# Maturing a minibinder against a bacterial BFN domain-containing protein

The target is a BFN domain-containing protein from Bacteria.

Target sequence: MDSAKQQNEPSELVALTVKQVLDDGNTDTRIVVLKNDDASVTLPIWVGSAEGNAIRLAMERVVTPRPMSHDLIRSFADHLGVRIERVVITDVKGSTYYASVAFASKGVHRTLDARPSDAIALALRADCPIYATQDVLNRRTAVHLDAWINKIDTKNIEPQQA

Starting binder, the first incumbent: MSKEEIIEMAYKLLDKLVKKMREEGIPEKIVEKFEKAGREEIERGELSILLFLVGFFGDDEDIETYKKIYKELRQ

Predicted structure:
């Protein structure tokens, strides 16, 4: 019997805020740094450059000349009477994070699976809370270390180009 | 800042974050692997490992140092 009790039990939700979006000069990636209130918990999430930019613009409250995709989604939700309630980072597998967007319409509460980058971008625009499950937070370091060890070992096997 | 000064700043930040890895109880063989690969990247002007370490182990000052290194290397 696997840990079905662990998977079926509600994991404690830890509230997070987006603190920074950091650039990687080598690749087309960004890191979104989320932290809890006292910064005792850090959750870094790797995203693409476009996704990172969408989050950074939302953090800075930048109004673009044309609405970005997440602005448009927020506008549709508003016009349809849909309230975006919260975002939860729900799982991590092989350094890939999973998220859900909780919303309500006409008293019915629903969730949608979403990329963490889209969920975070929407949460910032909707001014709703961002959470991660305690389970994600407990596993994040080991999963990322394993992934990066593999990347380092692969570079050591393959010759470097000048 | 000269390129040598920026690289030295990056090495110092890497050393600080490697120390935090040890304080968190990460096995020494893993720490040494990240340290070696991180130094090799920095010599090439690459920051992916440094960014990883900043993201997991960096405090606010480490983040600001990383941002300065990134900015200076991309000028």
């Amino acid at each position: 019997m696997d840990s079905a009790k662990q998977q079926n039990e509600p994991s404690e939700l830890v509230a997070l805020t987006v603190k920074q979006v950091l650039d990687d000069g080598n690749t087309d990636t960004r890191i979104v740094v989320l932290k809890n209130d006292d910064a005792s918990v850090t959750l870094p999430i790797w995203v693409g450059s476009a996704e990172g930019n969408a989050i950074r613009l939302a953090m800075e409250r930048v109004v673009t000349p044309r609405p970005m995709s997440h602005d448009l989604i927020r506008s549709f939700a508003d016009h349809l009477g849909v309230r975006i309630e919260r975002v939860v980072i729900t799982d991590v597998k092989g350094s890939t994070y999973y998220a859900s967007v909780a919303f309500a319409s006409k008293g019915v509460h629903r969730t949608l699976d979403a990329r963490p980058s889209d969920a975070i971008a929407l949460a910032l625009r909707a001014d709703c809370p961002i959470y991660a499950t305690q389970d994600v937070l407990n596993r994040r370091t080991a999963v990322h270390l394993d992934a990066w060890i593999n990347k380092i070992d692969t570079k050591n096997i393959e010759p470097q180009q000048a | 800042m000269s390129k040598e000064e920026i690289i030295e700043m990056a090495y110092k930040l890497l050393d600080k974050l490697v120390k935090k890895m040890r304080e968190e109880g990460i096995p020494e063989k893993i720490v040494e692997k990240f340290e070696k690969a991180g130094r090799e990247e920095i010599e090439r002007g690459e920051l992916s490992i440094l960014l990883f370490l900043v993201g997991f182990f960096g405090d606010d000052e480490d983040i600001e140092t990383y941002k300065k290194i990134y900015k200076e290397l991309r000028q």

The structures and the effects on binding described here are all computed, taken from how a structure prediction model scores the interface; none of them is measured.

## Round 1: F34Y/L47V

Two mutations go into the starting binder. Phe34, in the binder's helix 2, rests against the target's Leu145, Trp148, Ile149 and Ile152. Leu47, in helix 3, makes a hydrogen bond to the target's Asn26 through its backbone.

Here's my read on F34Y/L47V: probably a loss in affinity, a plain one as predicted. The incumbent stays. The model gives no placement of Tyr34 or Val47 that can be trusted, so the new contacts are unknown. One possible reason is that tyrosine brings a polar hydroxyl into a greasy patch, but the two mutations are not separated.

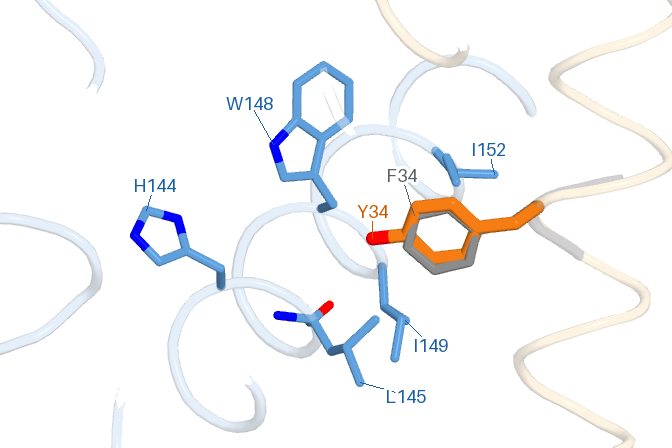
Close-up of F34Y, laid onto the earlier design's pose, with the old side chain in gray, the new one in orange and the target's His144, Leu145, Trp148, Ile149 and Ile152 in blue. Throughout, dashed lines are the polar contacts of just the one model drawn; the description keeps to bonds found in a majority of the models.

## Round 2: L47H/G58Y/D60Q

Leu47 changes again, this time to histidine. Gly58, in the loop before helix 4, and Asp60, in helix 4, each make only slight contact with the target's Lys35.

What L47H/G58Y/D60Q does to binding is weaken it, by a wide margin in the prediction. The incumbent stays. None of the three new side chains is placed reliably. Glutamine has no negative charge to offer a nearby lysine, which may contribute, but the round cannot say which mutation does the harm.

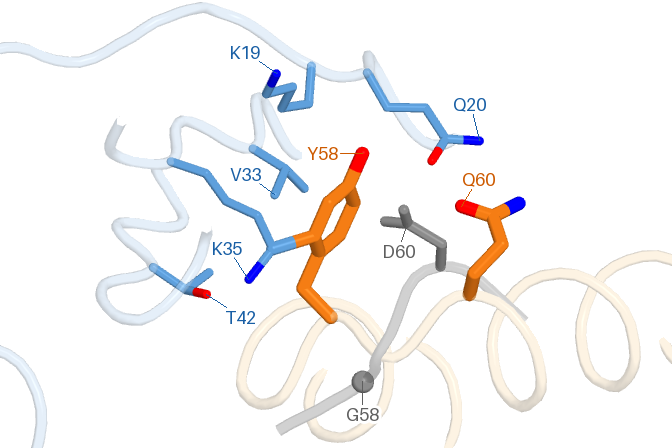
Close-up of G58Y and D60Q near the target's Lys19, Gln20, Val33, Lys35 and Thr42.

## Round 3: I49L/Y66M

Ile49, in the binder's helix 3, lies against the target's Trp148 and Ile152. Tyr66, in helix 4, uses its side chain to hydrogen-bond to the backbone of the target's Asp23.

Evaluated I49L/Y66M. This binder is predicted to bind more weakly than the incumbent, which therefore stays. The model is unsure where Leu49 and Met66 sit. Methionine cannot replace tyrosine's hydroxyl as a hydrogen-bonding group, so a lost bond to Asp23 is a reasonable suspect, though I49L may share the blame.

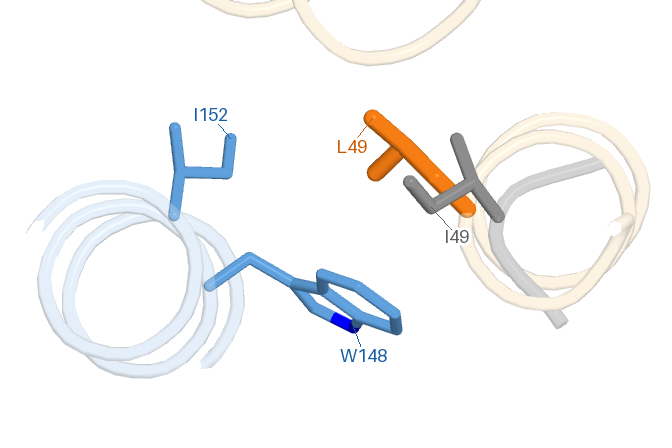
Close-up of I49L beside the target's Trp148 and Ile152.

## Round 4: M21R/G55F

Met21, in the binder's helix 1, sits at the fringe of the interface, just reaching the target's Leu145. Gly55, in helix 3, lightly meets the target's Thr42 and Pro44.

Honestly, the M21R/G55F mutant looks like a big step backward in the prediction. The incumbent stays. Neither new side chain has a dependable position. Phenylalanine is far larger than glycine, so it may simply lack room at position 55, but M21R also adds a charge and is not tested alone.

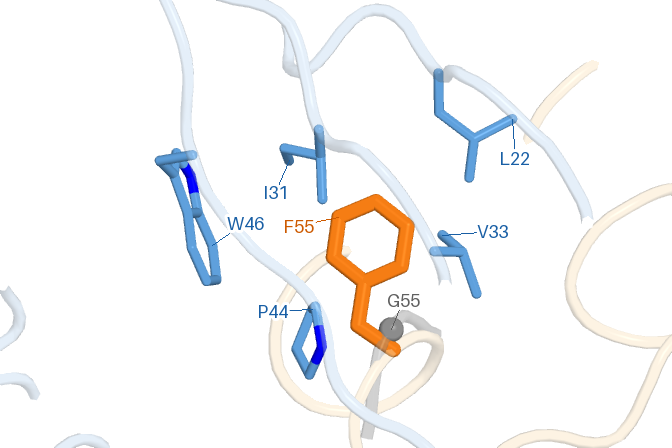
Close-up of G55F near the target's Leu22, Ile31, Val33, Pro44 and Trp46.

## Round 5: E41M/S48G/F52M

Glu41, in helix 2, forms a salt bridge with the target's Lys155. Ser48, in helix 3, hydrogen-bonds to the target's Asp24 and Asn26 and touches Trp148. Phe52, also in helix 3, covers the target's Trp46, His144, Leu145 and Trp148.

Here's my read on E41M/S48G/F52M: probably no real difference in predicted affinity. The incumbent stays. Met41 trades the salt bridge for contact with Trp148, Gly48 keeps only a trace of contact there, and Met52 holds all of Phe52's partners except His144. Elsewhere, the binder's Tyr66 gains the target's Leu22 while Lys33 loses Ile149. Gains and losses may roughly cancel.

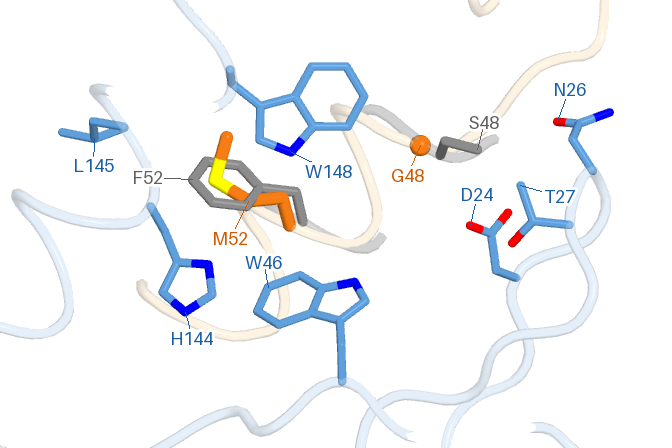
Close-up of F52M and S48G near the target's Asp24, Asn26, Thr27, Trp46, His144, Leu145 and Trp148.

## Round 6: E46D/L51A/G55A

Glu46, in the loop before helix 3, lies against the target's Asn26. Leu51, in helix 3, contacts the target's Leu22, Asp24 and Ile31. Gly55 still has its light touch on Thr42 and Pro44.

What E46D/L51A/G55A does to binding is strengthen it, and the predicted gain is large. All three mutations carry forward in the new incumbent. Ala55 now rests on the target's Ile31 and Pro44, while Ala51 and Asp46 make only marginal contacts. Ser48 loses its hydrogen bonds to Asp24 and Asn26, and the binder's Ile63 lets go of Leu22. With more contacts lost than gained, the contacts do not explain the improvement.

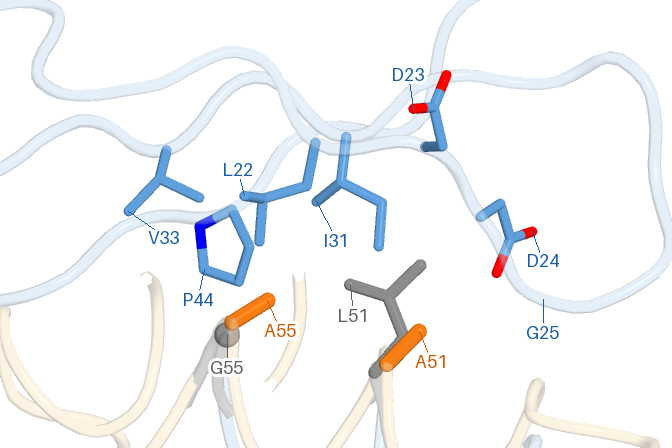
Close-up of L51A and G55A near the target's Leu22, Asp23, Asp24, Gly25, Ile31, Val33 and Pro44.

## Round 7: F34E/R44I

Phe34 is still set among the target's Leu145, Trp148, Ile149 and Ile152. Arg44, further along helix 2, has the like charge of the target's Lys155 close by.

Evaluated F34E/R44I. This binder is predicted to bind far more weakly than the incumbent, which stays. No firm position emerges for Glu34 or Ile44. A negative charge suits a hydrophobic patch poorly, so F34E is the likelier culprit, since R44I removes an unfavorable pairing of charges. That remains an inference, as the two come together.

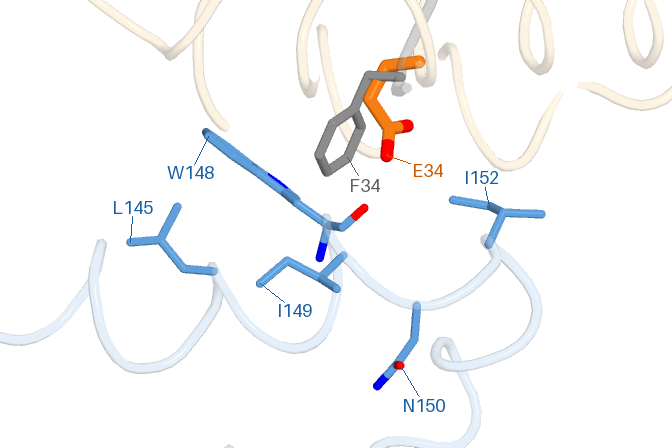
Close-up of F34E near the target's Leu145, Trp148, Ile149, Asn150 and Ile152.

## Round 8: A37V/G58R

Ala37, in helix 2, lies against the target's Ile152. Gly58 now gives a backbone hydrogen bond to the target's Lys35.

Honestly, the A37V/G58R mutant looks like a step backward, and a large one by the prediction. The incumbent stays. The model cannot settle either new side chain. Arginine would bring a positive charge toward a lysine, a plausible source of trouble, but the added bulk of Val37 is not ruled out.

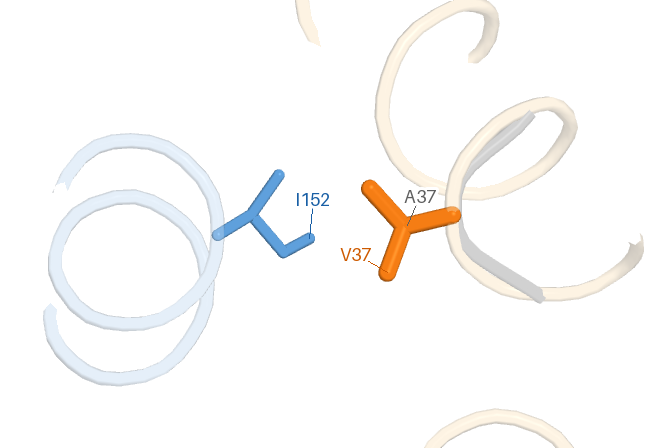
Close-up of A37V, laid onto the earlier design's pose, beside the target's Ile152.

## Round 9: F56M/K67Q

Phe56, near the end of helix 3, touches the target's Pro44, Trp46, Arg140, Thr141 and His144. Lys67, in helix 4, hydrogen-bonds to the target's Gln20 and lies along Leu22.

Here's my read on F56M/K67Q: probably a gain in affinity, a plain one as predicted. Both mutations carry forward. Met56 keeps Pro44, Thr141 and His144 but leaves Trp46 and Arg140. Gln67 keeps Leu22 and gives up the bond to Gln20, and the binder's Ile63 also loses Gln20. The contacts shrink while the prediction improves, so they do not account for the gain.

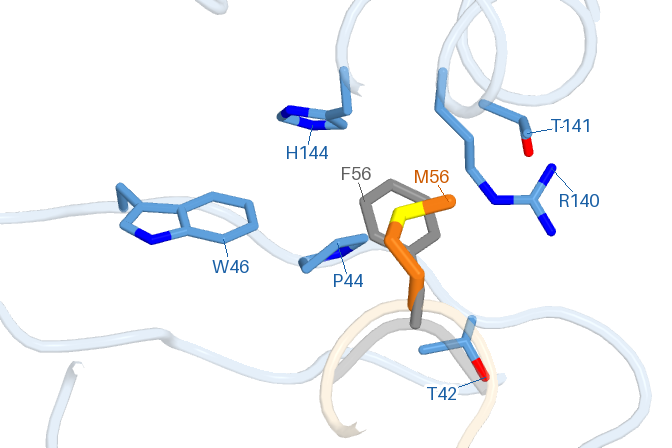
Close-up of F56M near the target's Thr42, Pro44, Trp46, Arg140, Thr141 and His144.

## Round 10: E41Y/F52L

Glu41 no longer holds its salt bridge in this incumbent and only skims the target's Lys155. Phe52 still covers Trp46, His144, Leu145 and Trp148.

What E41Y/F52L does to binding is strengthen it, plainly, in the prediction. Both mutations carry forward. Tyr41 now lies against the target's Trp148, while the smaller Leu52 keeps Trp46 and Trp148 but drops His144 and Leu145. An aromatic side chain is a natural partner for tryptophan, which may help at position 41. Neither mutation is isolated.

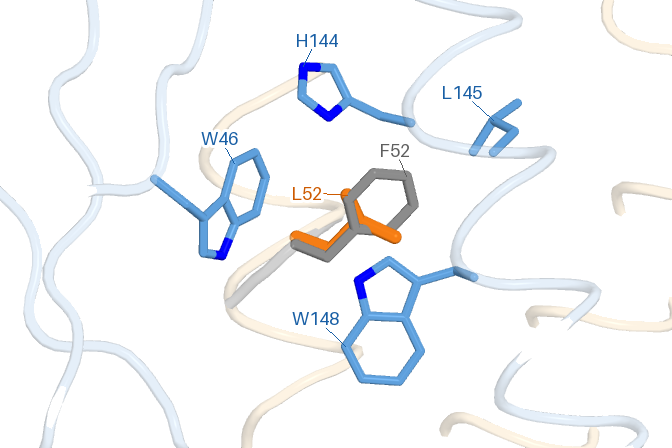
Close-up of F52L near the target's Trp46, His144, Leu145 and Trp148.

## Round 11: M56F/Y70R/R74K

Met56, which now touches Thr141 and His144, returns to the starting phenylalanine. Tyr70, in helix 4, leans on the target's Asp23. Arg74, near the end of that helix, hydrogen-bonds through its side chain to the backbone of the target's Gly25.

Evaluated M56F/Y70R/R74K. This binder is predicted to bind much more weakly than the incumbent, which stays. Phe56 regains Pro44, Trp46 and Arg140, and Arg70 keeps Asp23 while bonding to the backbone of Asp24 and Gly25. Ala55 also gains Pro44. Against that, Lys74 finds no lasting partner, and Gly58 loses its bond to Lys35. Those losses may matter, but the contacts do not clearly explain so large a drop.

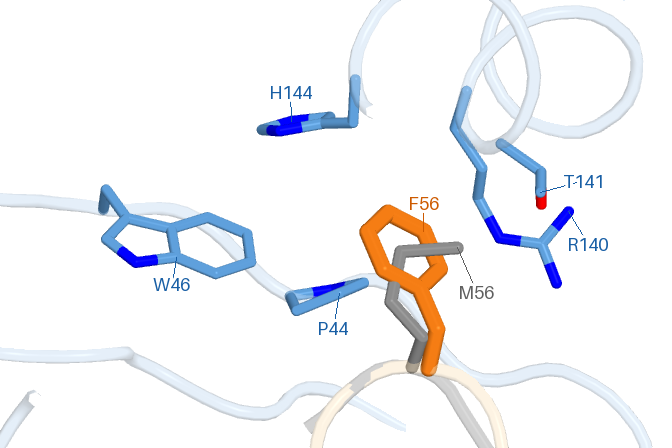
Close-up of M56F near the target's Pro44, Trp46, Arg140, Thr141 and His144.

## Round 12: L52V/Y70R

Leu52 lies against the target's Trp46 and Trp148. Tyr70 again changes to arginine, starting from its contact with Asp23.

Honestly, the L52V/Y70R mutant looks like a large step backward in the prediction. The incumbent stays. Val52 keeps both tryptophans, and Arg70 forms a salt bridge with the target's Asp23 and a side-chain hydrogen bond to the backbone of Asp24. On paper these contacts look richer, so they do not explain the result.

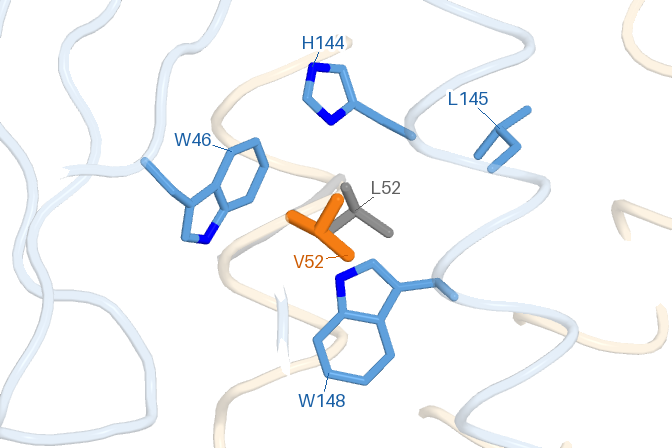
Close-up of L52V near the target's Trp46, His144, Leu145 and Trp148.

## Round 13: I30M/M56W/D60Q

Ile30, in helix 2, rests on the target's Ile149. Met56 sits on Thr141 and His144. Asp60 now forms a salt bridge with the target's Lys19.

Here's my read on I30M/M56W/D60Q: probably a loss in affinity, and a large one as predicted. The incumbent stays. Met30 adds Leu145, Trp56 adds Pro44 and Arg140, and Ala55 gains Pro44. However, the binder's Ile26 loses Leu145, Tyr41 loses Trp148, and Gln60 has only a faint contact with Gln20. Neutral glutamine cannot keep the salt bridge, which is one likely cost among three untested singly.

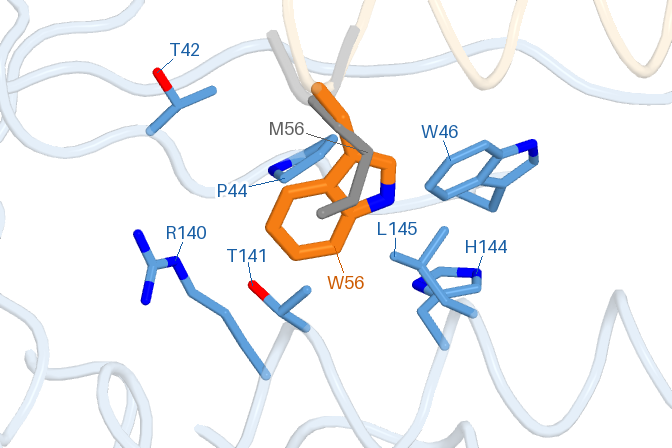
Close-up of M56W near the target's Thr42, Pro44, Trp46, Arg140, Thr141, His144 and Leu145.

## Round 14: L47A/Q67M

Leu47 now has just a slight contact with the target's Gly25. Gln67 lies along Leu22.

What L47A/Q67M does to binding is leave it as is, according to the prediction. The incumbent stays. Ala47 has the same slight contact as before. Met67 keeps Leu22 and adds Gln20, and Tyr66 gains Leu22. The extra contact brings no visible benefit, and the contacts do not say why.

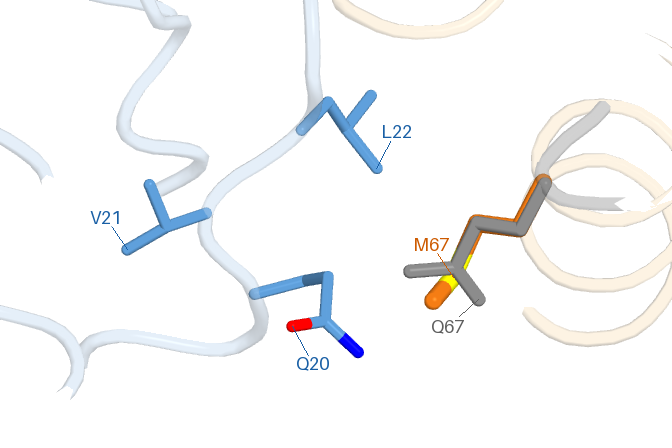
Close-up of Q67M near the target's Gln20, Val21 and Leu22.

## Round 15: K33Y/F34S

Lys33, in helix 2, lies against the target's Ile149 and forms a salt bridge with Asp153. Its neighbor Phe34 keeps its four hydrophobic partners, Leu145, Trp148, Ile149 and Ile152.

Evaluated K33Y/F34S. This binder is predicted to bind far more weakly than the incumbent, which stays. Tyr33 touches Ile152 but has lost the salt bridge. Ser34 hydrogen-bonds to Trp148 and touches it, abandoning the other three. The binder's Leu53 gains Trp148 and Ile63 gains Gln20, while Tyr41 and Ser48 both lose Trp148. Small, polar serine probably cannot fill phenylalanine's place, though the lost charge pair may also count.

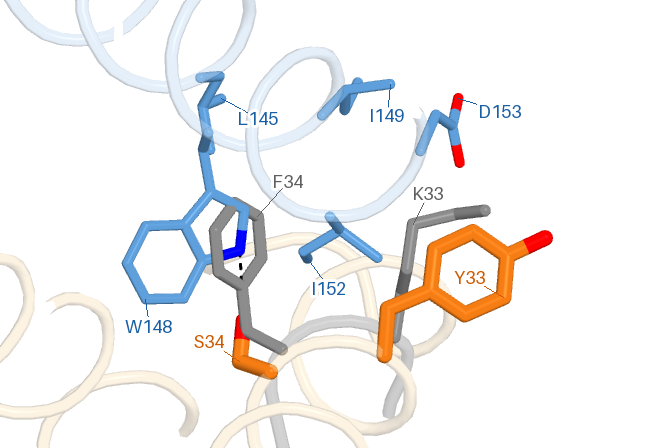
Close-up of F34S and K33Y near the target's Leu145, Trp148, Ile149, Ile152 and Asp153.

## Round 16: Y41F/R44K

Tyr41 lies against the target's Trp148. Arg44 has a slight contact with the target's Ile157.

Honestly, the Y41F/R44K mutant looks like a wash in the prediction. The incumbent stays. Phe41 keeps Trp148 and adds Lys155, while Lys44 has no stable contact. Phenylalanine preserves the aromatic ring, which suggests that tyrosine's hydroxyl matters little here.

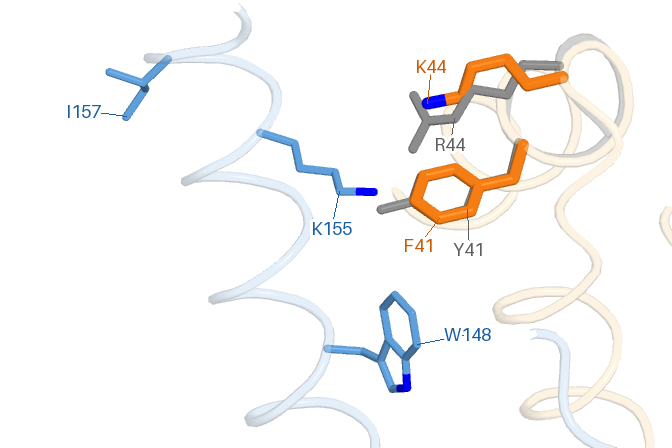
Close-up of Y41F and R44K near the target's Trp148, Lys155 and Ile157.

## Round 17: F34T/Y41H/M56L

Phe34 still touches Leu145, Trp148, Ile149 and Ile152, Tyr41 touches Trp148, and Met56 touches Thr141 and His144.

Here's my read on F34T/Y41H/M56L: probably a loss in affinity, a large one as predicted. The incumbent stays. Thr34 retains a faint contact with Ile149, His41 has one with Ile152, and Leu56 moves to Pro44. Lys33 gains a hydrogen bond to the target's Asn150 but loses Ile149, while Ile26 loses Leu145 and Ile30 loses Ile149. Threonine is smaller and more polar than phenylalanine, a likely part of the cost.

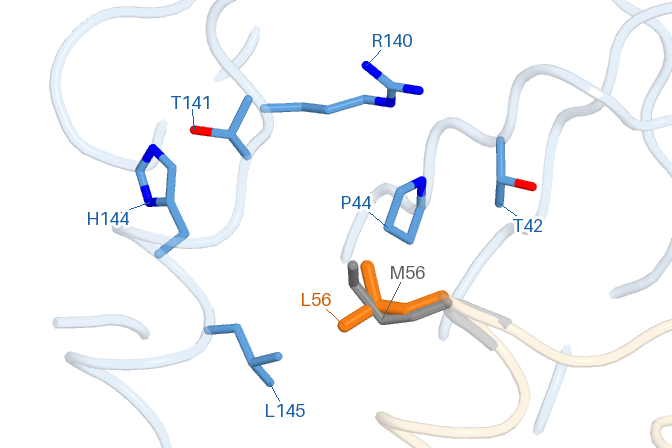
Close-up of M56L near the target's Thr42, Pro44, Arg140, Thr141, His144 and Leu145.

## The final design

The best design is the incumbent from round 10, which carries E41Y, E46D, L51A, F52L, G55A, F56M and K67Q. It is predicted to bind far more strongly than the starting binder, and its modelled interface is confident.

Final sequence: MSKEEIIEMAYKLLDKLVKKMREEGIPEKIVEKFEKAGREYIERGDLSILALLVAMFGDDEDIETYQKIYKELRQ

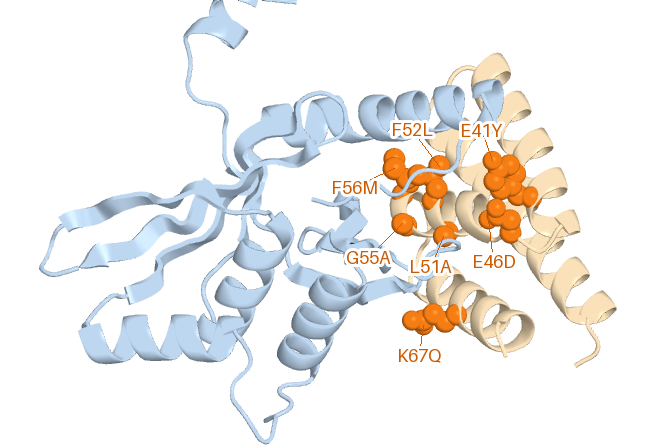
The whole final complex, with the target in pale blue, the binder in pale orange and the side chains that differ from the start as orange spheres.

## What this target wants from a binder

The predictions favor a large hydrophobic side chain at binder position 34, facing the target's Leu145, Trp148, Ile149 and Ile152. Tyrosine, glutamate, serine and threonine all come with losses there, though always alongside other mutations. Ile26, Ile30, Ala37 and Ile49 complete this greasy surface and are best left alone.

Position 41 favors an aromatic side chain against Trp148: tyrosine and phenylalanine score alike. At position 52, leucine belongs to an improved design, whereas valine appears only in a much weaker one. Methionine is the favored choice at 56, since phenylalanine, tryptophan and leucine each arrive with large losses, but none is tested alone.

Around the target's strands, small residues look safest. Alanine at 51 and 55 belongs to the round with the largest gain, while phenylalanine at 55 and tyrosine or arginine at 58 accompany large losses. Keeping Gly58 also keeps its backbone bond to Lys35.

At the polar edge, charge and hydrogen bonding matter. The predictions favor Asp60 opposite Lys19, Lys33 opposite Asp153, and Tyr66 bonding to the backbone of Asp23. Tyr70 is better kept: arginine there comes with a large loss twice, despite its added contacts. Positions 47 and 67 are more forgiving, accepting alanine and methionine together without a predicted change.

The broadest lesson is that more contacts do not guarantee a better prediction. What to avoid is polarity or charge in the greasy patch, bulk where glycine sits, and the loss of a well-matched charge pair.